# Reading an Antibody Interface with RaiA, Mutation by Mutation

## The starting design

The starting design was an antibody Fv modelled against the ribosome-associated translation inhibitor RaiA from a Candidatus Moranbacteria bacterium. Every structure and binding outcome described here was computed, and none was measured.

Target: MNIEFYHKNITSLGDATRAYVEEKLEALEKQTDIRDASVDIAQNKDGMFVMHVTVRAASGTEYNAEETQESVNACVDIIQDELRTQIRRDREKTRDLKRRGGRSLKKKMTIDTNARF

Starting design: VH: DVQLQESGPSLVKPSQTLSLTCSVTGDSIKKLSWSWIRKFPGNRLEYMGYVSVSGNAYYNPSLKSRISITRDTSKNQYYLDLNSVTTEDTATYYCANGNRGYWGQGTLVTVSA VL: DIVLTQSPATLSVTPGNSVSLSCRASQSVYQNLHWYQQKSHESPRLLIKAASTLQSGIPSRFSGSGSGTDFTLSINSVETEDFGMYFCQQDFWSPDTFGGGTKLEIK

Backbone model:
Amino acid sequence: MNIEFYHKNITSLGDATRAYVEEKLEALEKQTDIRDASVDIAQNKDGMFVMHVTVRAASGTEYNAEETQESVNACVDIIQDELRTQIRRDREKTRDLKRRGGRSLKKKMTIDTNARF
Amino acid sequence: DVQLQESGPSLVKPSQTLSLTCSVTGDSIKKLSWSWIRKFPGNRLEYMGYVSVSGNAYYNPSLKSRISITRDTSKNQYYLDLNSVTTEDTATYYCANGNRGYWGQGTLVTVSA
Amino acid sequence: DIVLTQSPATLSVTPGNSVSLSCRASQSVYQNLHWYQQKSHESPRLLIKAASTLQSGIPSRFSGSGSGTDFTLSINSVETEDFGMYFCQQDFWSPDTFGGGTKLEIK
Repeated sequence: MNIEFYHKNITSLGDATRAYVEEKLEALEKQTDIRDASVDIAQNKDGMFVMHVTVRAASGTEYNAEETQESVNACVDIIQDELRTQIRRDREKTRDLKRRGGRSLKKKMTIDTNARF
Repeated sequence: DVQLQESGPSLVKPSQTLSLTCSVTGDSIKKLSWSWIRKFPGNRLEYMGYVSVSGNAYYNPSLKSRISITRDTSKNQYYLDLNSVTTEDTATYYCANGNRGYWGQGTLVTVSA
Repeated sequence: DIVLTQSPATLSVTPGNSVSLSCRASQSVYQNLHWYQQKSHESPRLLIKAASTLQSGIPSRFSGSGSGTDFTLSINSVETEDFGMYFCQQDFWSPDTFGGGTKLEIK
């Protein structure tokens, strides 16, 4: 997964914090094939961090989440859960729409036995 | 349990390349990011850089183009190369993942003629 | 680079007494301040993450407080195994930086 960081008024995010964000977002690859992700971090006037994450699946689908928290790590923890949920619900809808295709359905049923969240 | 162990030469001559290996056991290195940190005489610690879960490396600007951090997921190892060393590079070198609290025991590398 | 200034440089204490170690940042690091212990010939041991979050396996006599520029590690009723070096680290501003350390020694 290719991950791009964008931030305002924060010239460079600390090394361990960046690594944490990368690990949390990379874990989403377990649920679907992901082409890339974009991470936007800003600080609002109250001193809280606003993080927006866009994840682009290989299918072309975009998933978005935004959180405001006291720390960057807290933002990405919540965003990961939100994105995981969006991806799971989208896969369930796609599976339901493709039930009519016999060969594709058999392949997806094998995958679904391992995709619990 | 995840364990990290540094290995490499304990003595390097000035102008040469310092090369270290971190061997990781107990889990796959592909799942996490991995850093190098060094401790100079006098207890000053420096964060040198890390290799990400995507295999991209990030470096402390103080080391500029002298540093390279790479990994080999098939061997479950990651590496430090520090070029053009001087006596000021004498330190104890640690491999680590600070977010998880994983640290190697450290290896002393002396740069001396 | 963010400078973390630890004080005192050396702290002598009789076991059973309580101590506080200070870490001050040259500019705000918010809550991105972590505490390590390092004993002689050992690797660093993570005690506290994010100013105040006690790590698994760390005795409850350790606690952390502070935010922004001023941070404190407290040890209630110091035990003999607590002697060694203590470092703070920040990871908000690149590059990550460490304090110079406080040596905790037996009085």

Numbering is sequential along each chain. Antibody residues are marked VH or VL, and unmarked residues belong to the target.

The Fv sat across a target helix running from Asp15 to Glu26. VH covered its acidic residues Glu22, Glu23 and Glu26, mainly through CDR-H1 and CDR-H2. CDR-L3 gripped the start of the helix and the loop leading into it, while CDR-L1 reached Gln43 and Phe49 on neighboring strands. This design served as the initial running best.

## VL Trp93 to Phe

In the VL Trp93 to Phe mutant, the predicted hold on the target was essentially unchanged. The CDR-L3 tryptophan had only grazed Ile10, Thr11, Ser12 and Gly14, and phenylalanine packed against Thr11. Next door, VL Ser94 traded its backbone hydrogen bond with Ser12 for a bond to Asp15. Neither ring seemed better suited to this small, largely polar loop, and the running best stood.

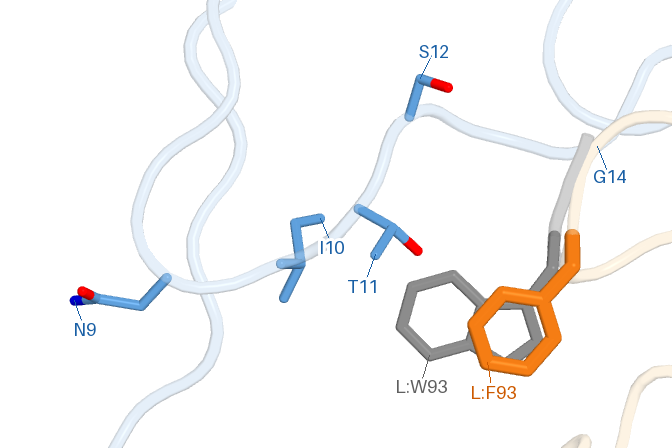
VL Trp93 to Phe beside target residues Asn9 to Ser12 and Gly14, with the old side chain gray, the new one orange and the target's residues blue. Each close-up shows one of several predicted models, with close polar atoms joined by dashes; some don't hold up in repeat predictions, and the text doesn't count them.

## VL Asp91 to Ile

The computed binding outcome for VL Asp91 to Ile, compared with the running best, was a large loss. The aspartate had packed on Ala16 and bonded to Thr17 through both backbone and side chain. Isoleucine kept the packing and the backbone bond, but its hydrocarbon side chain cannot accept a hydrogen bond. VL Asn32 also lost its bond to Thr17, suggesting that a polar network around the threonine had come apart. The mutation was dropped.

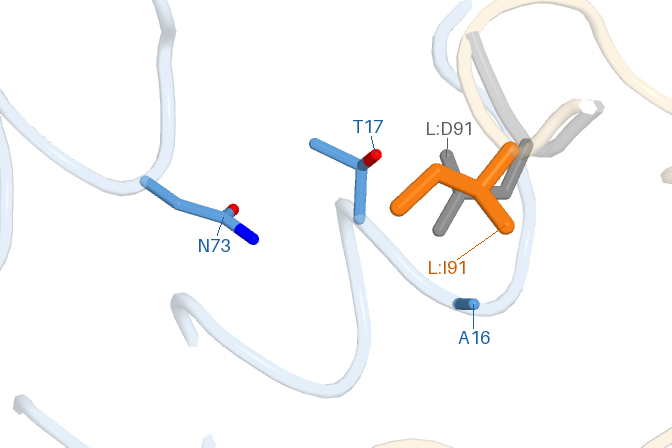
VL Asp91 to Ile with target residues Ala16, Thr17 and Asn73.

## VH Tyr50 to His and VH Ser54 to Thr

Placed together in the running best, VH Tyr50 to His and VH Ser54 to Thr appeared highly unfavorable to predicted binding. In CDR-H2, the tyrosine had lain across Asp15, Ala19 and Glu22 and hydrogen-bonded to Glu22, whereas the shorter histidine reached only Asp15. Threonine packed on Ile3 in place of the serine's bonds to Glu26 and the Met1 backbone. This mutant alone could not apportion the loss, and neither mutation was kept.

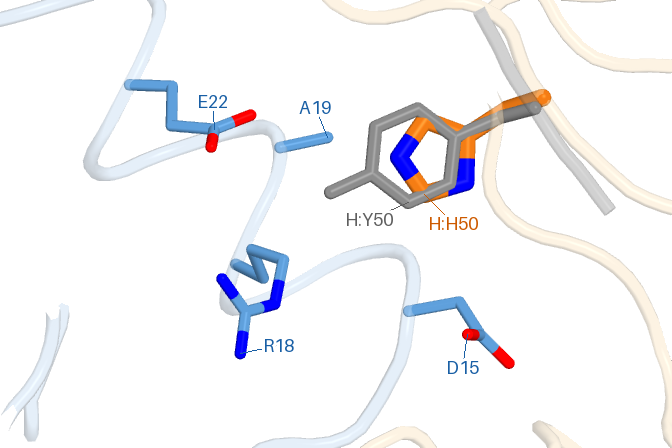
VH Tyr50 to His with target residues Asp15, Arg18, Ala19 and Glu22.

## VH Ser52 to Tyr

With VH Ser52 changed to Tyr, the complex was predicted to form far less readily. The CDR-H2 serine had just brushed Glu22, and the mutant could not be placed on the target with confidence. A light contact need not mean spare room, and the bulky ring may simply not have fitted. Serine stayed.

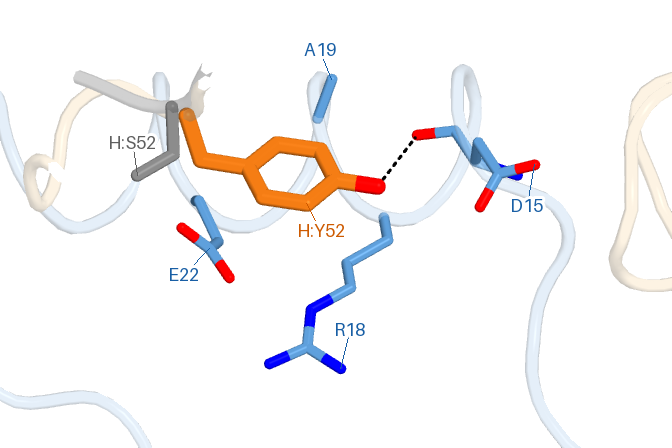
VH Ser52 to Tyr with target residues Asp15, Arg18, Ala19 and Glu22.

## VH Ser52 to Gln

In the VH Ser52 to Gln mutant, the modelled hold on the target was much weaker. Glutamine packed against Glu22 and hydrogen-bonded to it, more than serine had done, but VH Ser54 lost its bonds to Met1 and Glu26. Together with the tyrosine result, this suggested that a larger side chain here crowds CDR-H2, even when it finds a partner. The running best was retained.

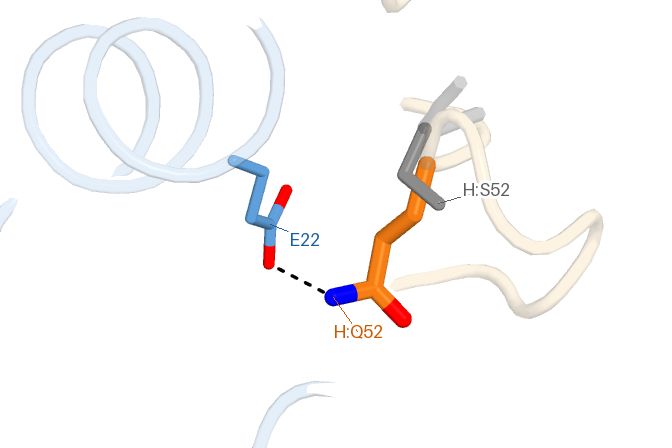
VH Ser52 to Gln with target residue Glu22.

## VL Phe92 to Asp

Relative to the running best, VL Phe92 to Asp brought a large loss in predicted binding. The phenylalanine had packed on Ile10 and Phe49 while its backbone bonded to that of Gly14. The mutant yielded no reliable pose. A charged carboxylate is costly to bury against hydrophobic side chains, which probably explains the result, and the mutation was discarded.

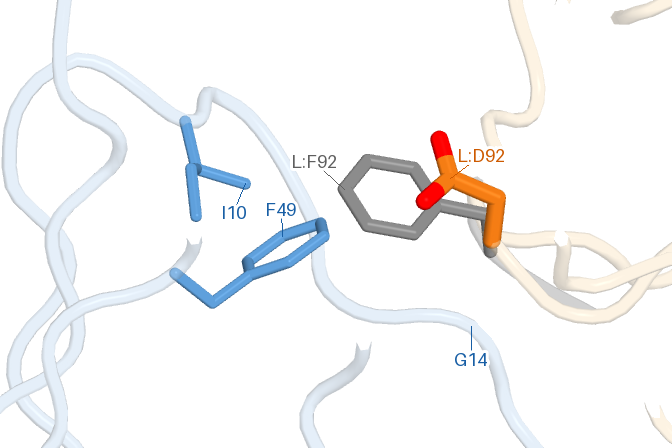
VL Phe92 to Asp with target residues Ile10, Gly14 and Phe49.

## VL Trp93 to Asp

VL Trp93 to Asp, introduced into the running best, appeared favorable to predicted binding. Where tryptophan had skimmed the loop, aspartate hydrogen-bonded to Thr11 and Ser12, including the Ser12 backbone. A short carboxylate suits hydroxyl and amide donors, which may be why it helped when phenylalanine had not.

Nearby, VL Asp91 gained a backbone bond with Gly14, and VL Ser94 exchanged its backbone pairing with Ser12 for a bond to Asp15. VH Ser54 lost its bonds to Met1 and Glu26, so these were apparently dispensable. This mutant became the running best.

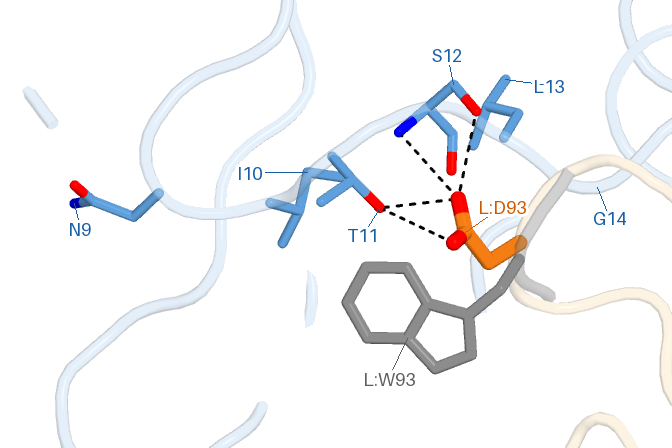
VL Trp93 to Asp with the target segment from Asn9 to Gly14.

## VH Ser54 to Thr and VL Tyr30 to Phe

When VH Ser54 became Thr and VL Tyr30 became Phe, the complex was predicted to form more readily. The serine by now hardly touched Met1, and threonine, with its extra methyl group, packed on Ile3. In CDR-L1, phenylalanine gave up the tyrosine's hydrogen bond to Gln43 but still packed on Gln43 and Phe49. VH Ser52 also gained a bond to Glu22.

Both mutations put a more hydrophobic group beside a hydrophobic target residue, though neither could be credited separately. Both were carried forward in the new running best.

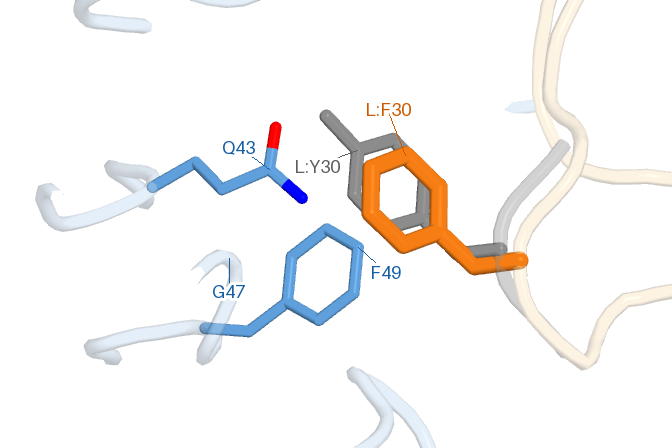
VL Tyr30 to Phe with target residues Gln43, Gly47 and Phe49.

## VH Leu32 to Ser and VH Asn99 to Tyr

In the mutant combining VH Leu32 to Ser with VH Asn99 to Tyr, the predicted hold was about the same. In CDR-H1, serine hydrogen-bonded to Glu23, where leucine had packed. In CDR-H3, tyrosine gave up the asparagine's bond to the Ala16 backbone, extended its packing from Ala16 and Tyr20 to Ala19 and Glu23, and bonded to Glu23.

VH Arg100 gained a salt bridge to that glutamate, but VH Ser33 and VH Asn97 lost their bonds to it. Glu23 seemed merely to have changed partners, and the pair was not adopted.

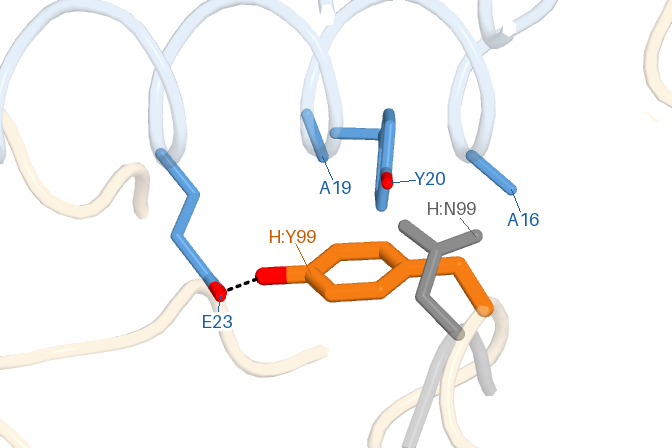
VH Asn99 to Tyr with target residues Ala16, Ala19, Tyr20 and Glu23.

## VH Val53 to His and VH Thr54 to Leu

For VH Val53 to His with VH Thr54 to Leu, the computed binding outcome was a large loss against the running best. Valine had packed on Glu22, Glu23 and Glu26. Histidine left Glu23 but added bonds to Glu26 and the Met1 backbone, while leucine packed on Met1 and Asn2 instead of Ile3.

VH Ser52 and VH Tyr58 both lost their bonds to Glu22, and a new salt bridge from VH Arg100 to Glu23 did not compensate. The bulkier pair may have unseated CDR-H2 from the helix, and it was set aside.

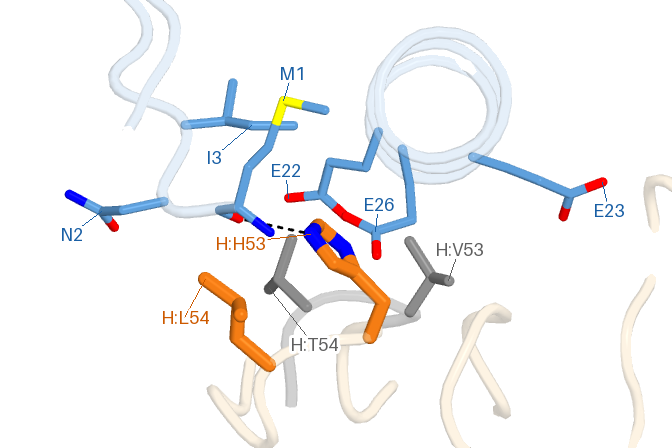
VH Val53 to His and VH Thr54 to Leu with target residues Met1, Asn2, Ile3, Glu22, Glu23 and Glu26.

## VL Asp91 to Gly

In the running best, VL Asp91 to Gly appeared unfavorable to predicted binding. Glycine kept the backbone bond to Thr17 but lost the side-chain bond, the packing on Ala16 and the backbone pairing with Gly14. Isoleucine and glycine differ greatly in size, yet both removed the side-chain bond to Thr17, which points to that bond as a likely common cause. Aspartate was retained.

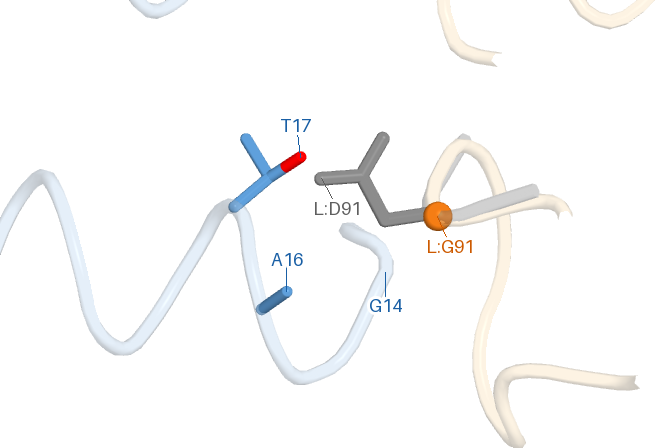
VL Asp91 to Gly with target residues Gly14, Ala16 and Thr17.

## VL Gln31 to Lys

With VL Gln31 changed to Lys, the complex was expected to form about as readily. The CDR-L1 glutamine had hydrogen-bonded to Glu70, and lysine scarcely reached it despite the complementary charge. Elsewhere, VL Phe30 added packing on Gly47, and VL Ser94 gained a backbone bond with Leu13. These may have offset the lost bond, or that bond may have mattered little. The running best did not change.

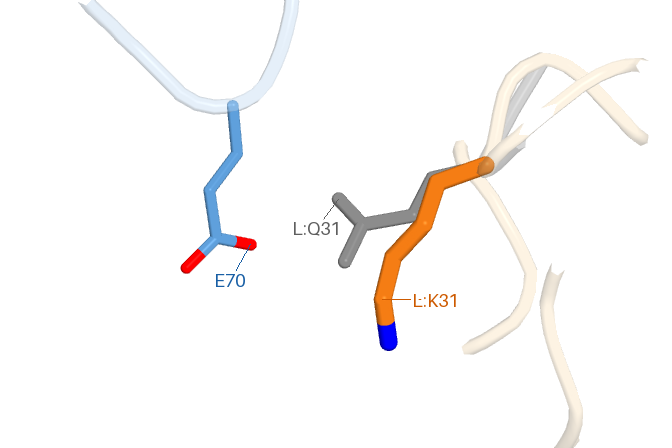
VL Gln31 to Lys with target residue Glu70.

## VL Asp96 to Tyr

In the VL Asp96 to Tyr mutant, the predicted hold was far weaker. The CDR-L3 aspartate had lain close to the like charge of Asp15, but it had also packed on that residue and bonded to the backbone of Asp15 and Ala16. The first turn of a helix exposes amide groups that a carboxylate can cap well. Tyrosine made no consistent target contact and the Fv took a different pose, suggesting that the cap had anchored it. The mutation was not kept.

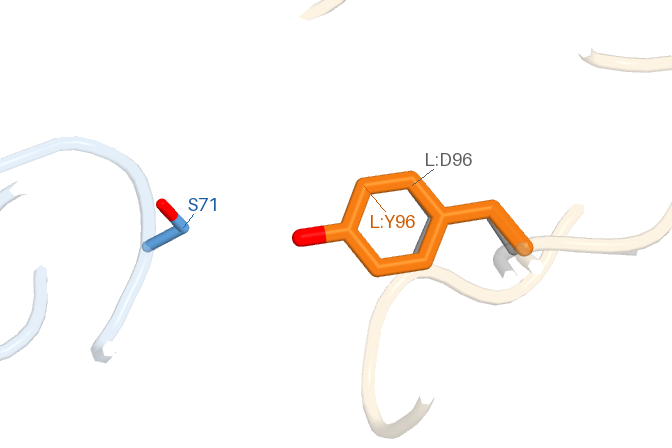
VL Asp96 to Tyr with target residue Ser71, showing the old binder laid onto the new pose.

## VL Asp96 to Arg

Compared with the running best, VL Asp96 to Arg gave a large loss in computed binding. No dependable pose emerged. Arginine could in principle pair with Asp15, but it is bulky and cannot accept hydrogen bonds from backbone amides. With the tyrosine result, this suggested that fitting the helix end mattered more than relieving the charge repulsion. Aspartate stayed.

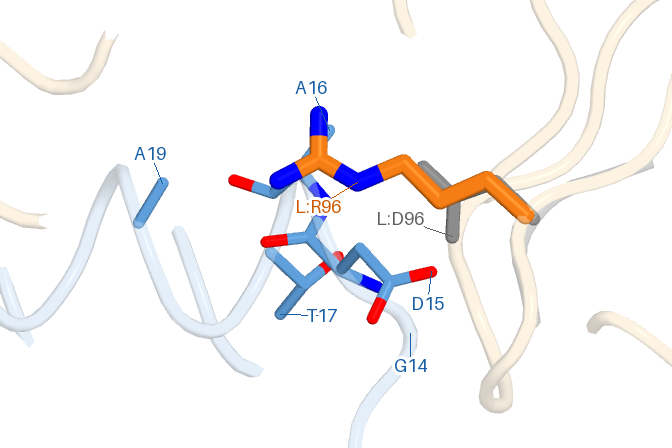
VL Asp96 to Arg, laid onto the earlier design's pose, with target residues Gly14 to Thr17 and Ala19.

## VH Tyr50 to His

Placed alone in the running best, VH Tyr50 to His appeared unfavorable to predicted binding. Here the tyrosine had packed on Asp15 and Ala19 and bonded to Arg18 and Glu22. Histidine again retained only Asp15, probably for lack of reach, and VH Ser33 lost its packing on Glu23. This mutation therefore likely contributed to the earlier loss when it was paired with VH Ser54 to Thr. Tyrosine was kept.

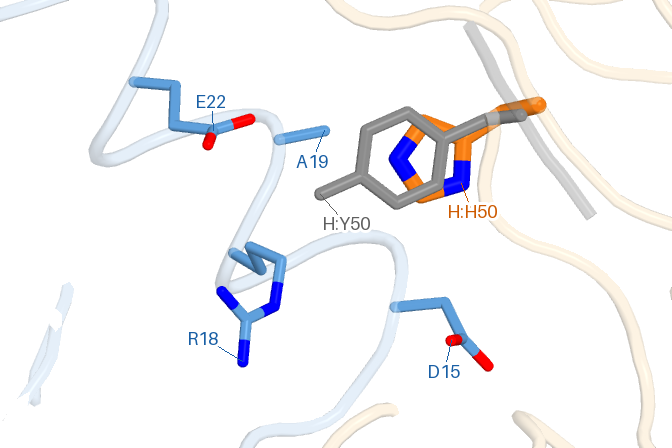
VH Tyr50 to His with target residues Asp15, Arg18, Ala19 and Glu22.

## VH Ser33 to Gly and VL Asp93 to Gly

When VH Ser33 and VL Asp93 both became Gly, the complex was predicted to form much less readily. The serine had packed on Ala19 and Glu23, with a backbone bond to Glu23, and the aspartate had bonded to Thr11 and Ser12. The mutant could not be positioned with confidence. Glycine removes side-chain contacts and can loosen a loop, but either site could have been responsible. Neither mutation was carried forward.

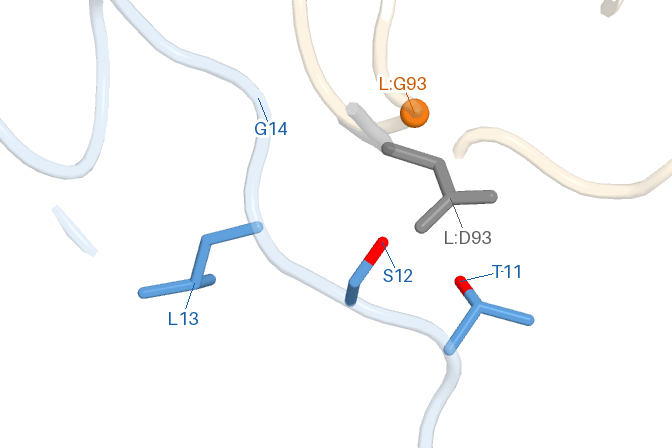
VL Asp93 to Gly with target residues Thr11, Ser12, Leu13 and Gly14.

## VL Phe30 to Leu

In the VL Phe30 to Leu mutant, the modelled hold was weaker. Phenylalanine had packed on both Gln43 and Phe49, whereas leucine reached only Phe49. Since tyrosine had also covered both, a broad, flat ring seemed to suit this surface better than a branched aliphatic group. The running best stood.

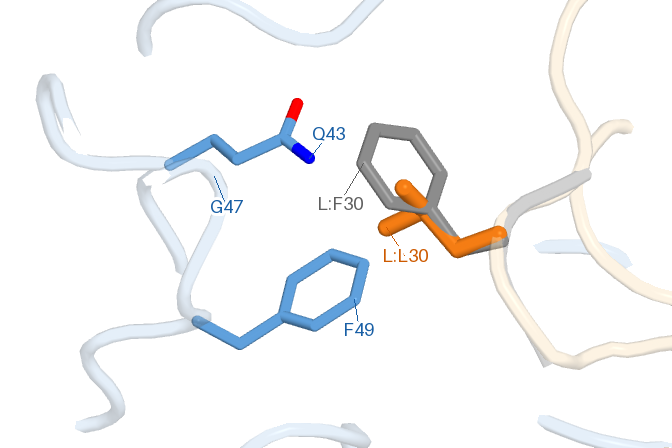
VL Phe30 to Leu with target residues Gln43, Gly47 and Phe49.

## The final design

The best design overall carried VL Trp93 to Asp, VH Ser54 to Thr and VL Tyr30 to Phe. Its predicted binding was far better than that of the start, and its interface was modelled with confidence.

Final design: VH: DVQLQESGPSLVKPSQTLSLTCSVTGDSIKKLSWSWIRKFPGNRLEYMGYVSVTGNAYYNPSLKSRISITRDTSKNQYYLDLNSVTTEDTATYYCANGNRGYWGQGTLVTVSA VL: DIVLTQSPATLSVTPGNSVSLSCRASQSVFQNLHWYQQKSHESPRLLIKAASTLQSGIPSRFSGSGSGTDFTLSINSVETEDFGMYFCQQDFDSPDTFGGGTKLEIK

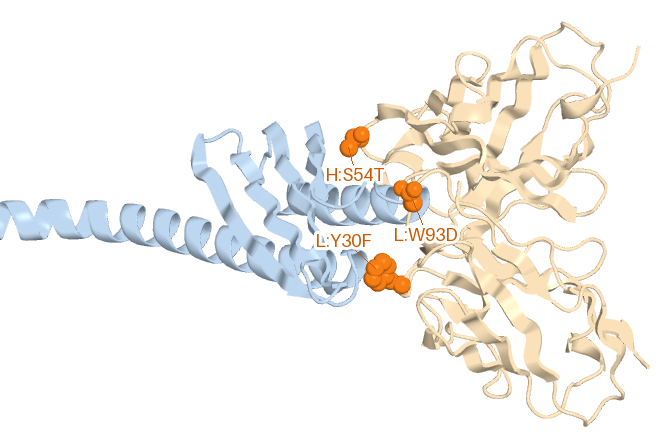
The whole final complex, with the target pale blue, the binder pale orange and the side chains that differ from the start as orange spheres.

## What the target wants from a binder

At the start of the helix and the preceding loop, the predictions favored short hydrogen-bond acceptors: VL Asp91 for Thr17, VL Asp93 for Thr11 and Ser12, and VL Asp96 for the backbone of Asp15 and Ala16. Around Phe49 they favored aromatic rings, at VL positions 30 and 92. Along the helix they favored the reach of VH Tyr50 and a compact CDR-H2, with VH Ser52 and VH Val53 against Glu22. VH Thr54 beside Ile3 helped as part of a pair, with its own share unresolved.

The predictions argued against enlarging VH Ser52 or the pair at VH 53 and 54, putting a carboxylate at VL 92, and replacing VL Asp91 or VL Asp96, even to relieve an apparent charge conflict. Lysine near Glu70 and new partners for Glu23 brought no computed advantage, so matching local shape and hydrogen bonding appeared to count for more than opposing the target's negative charge.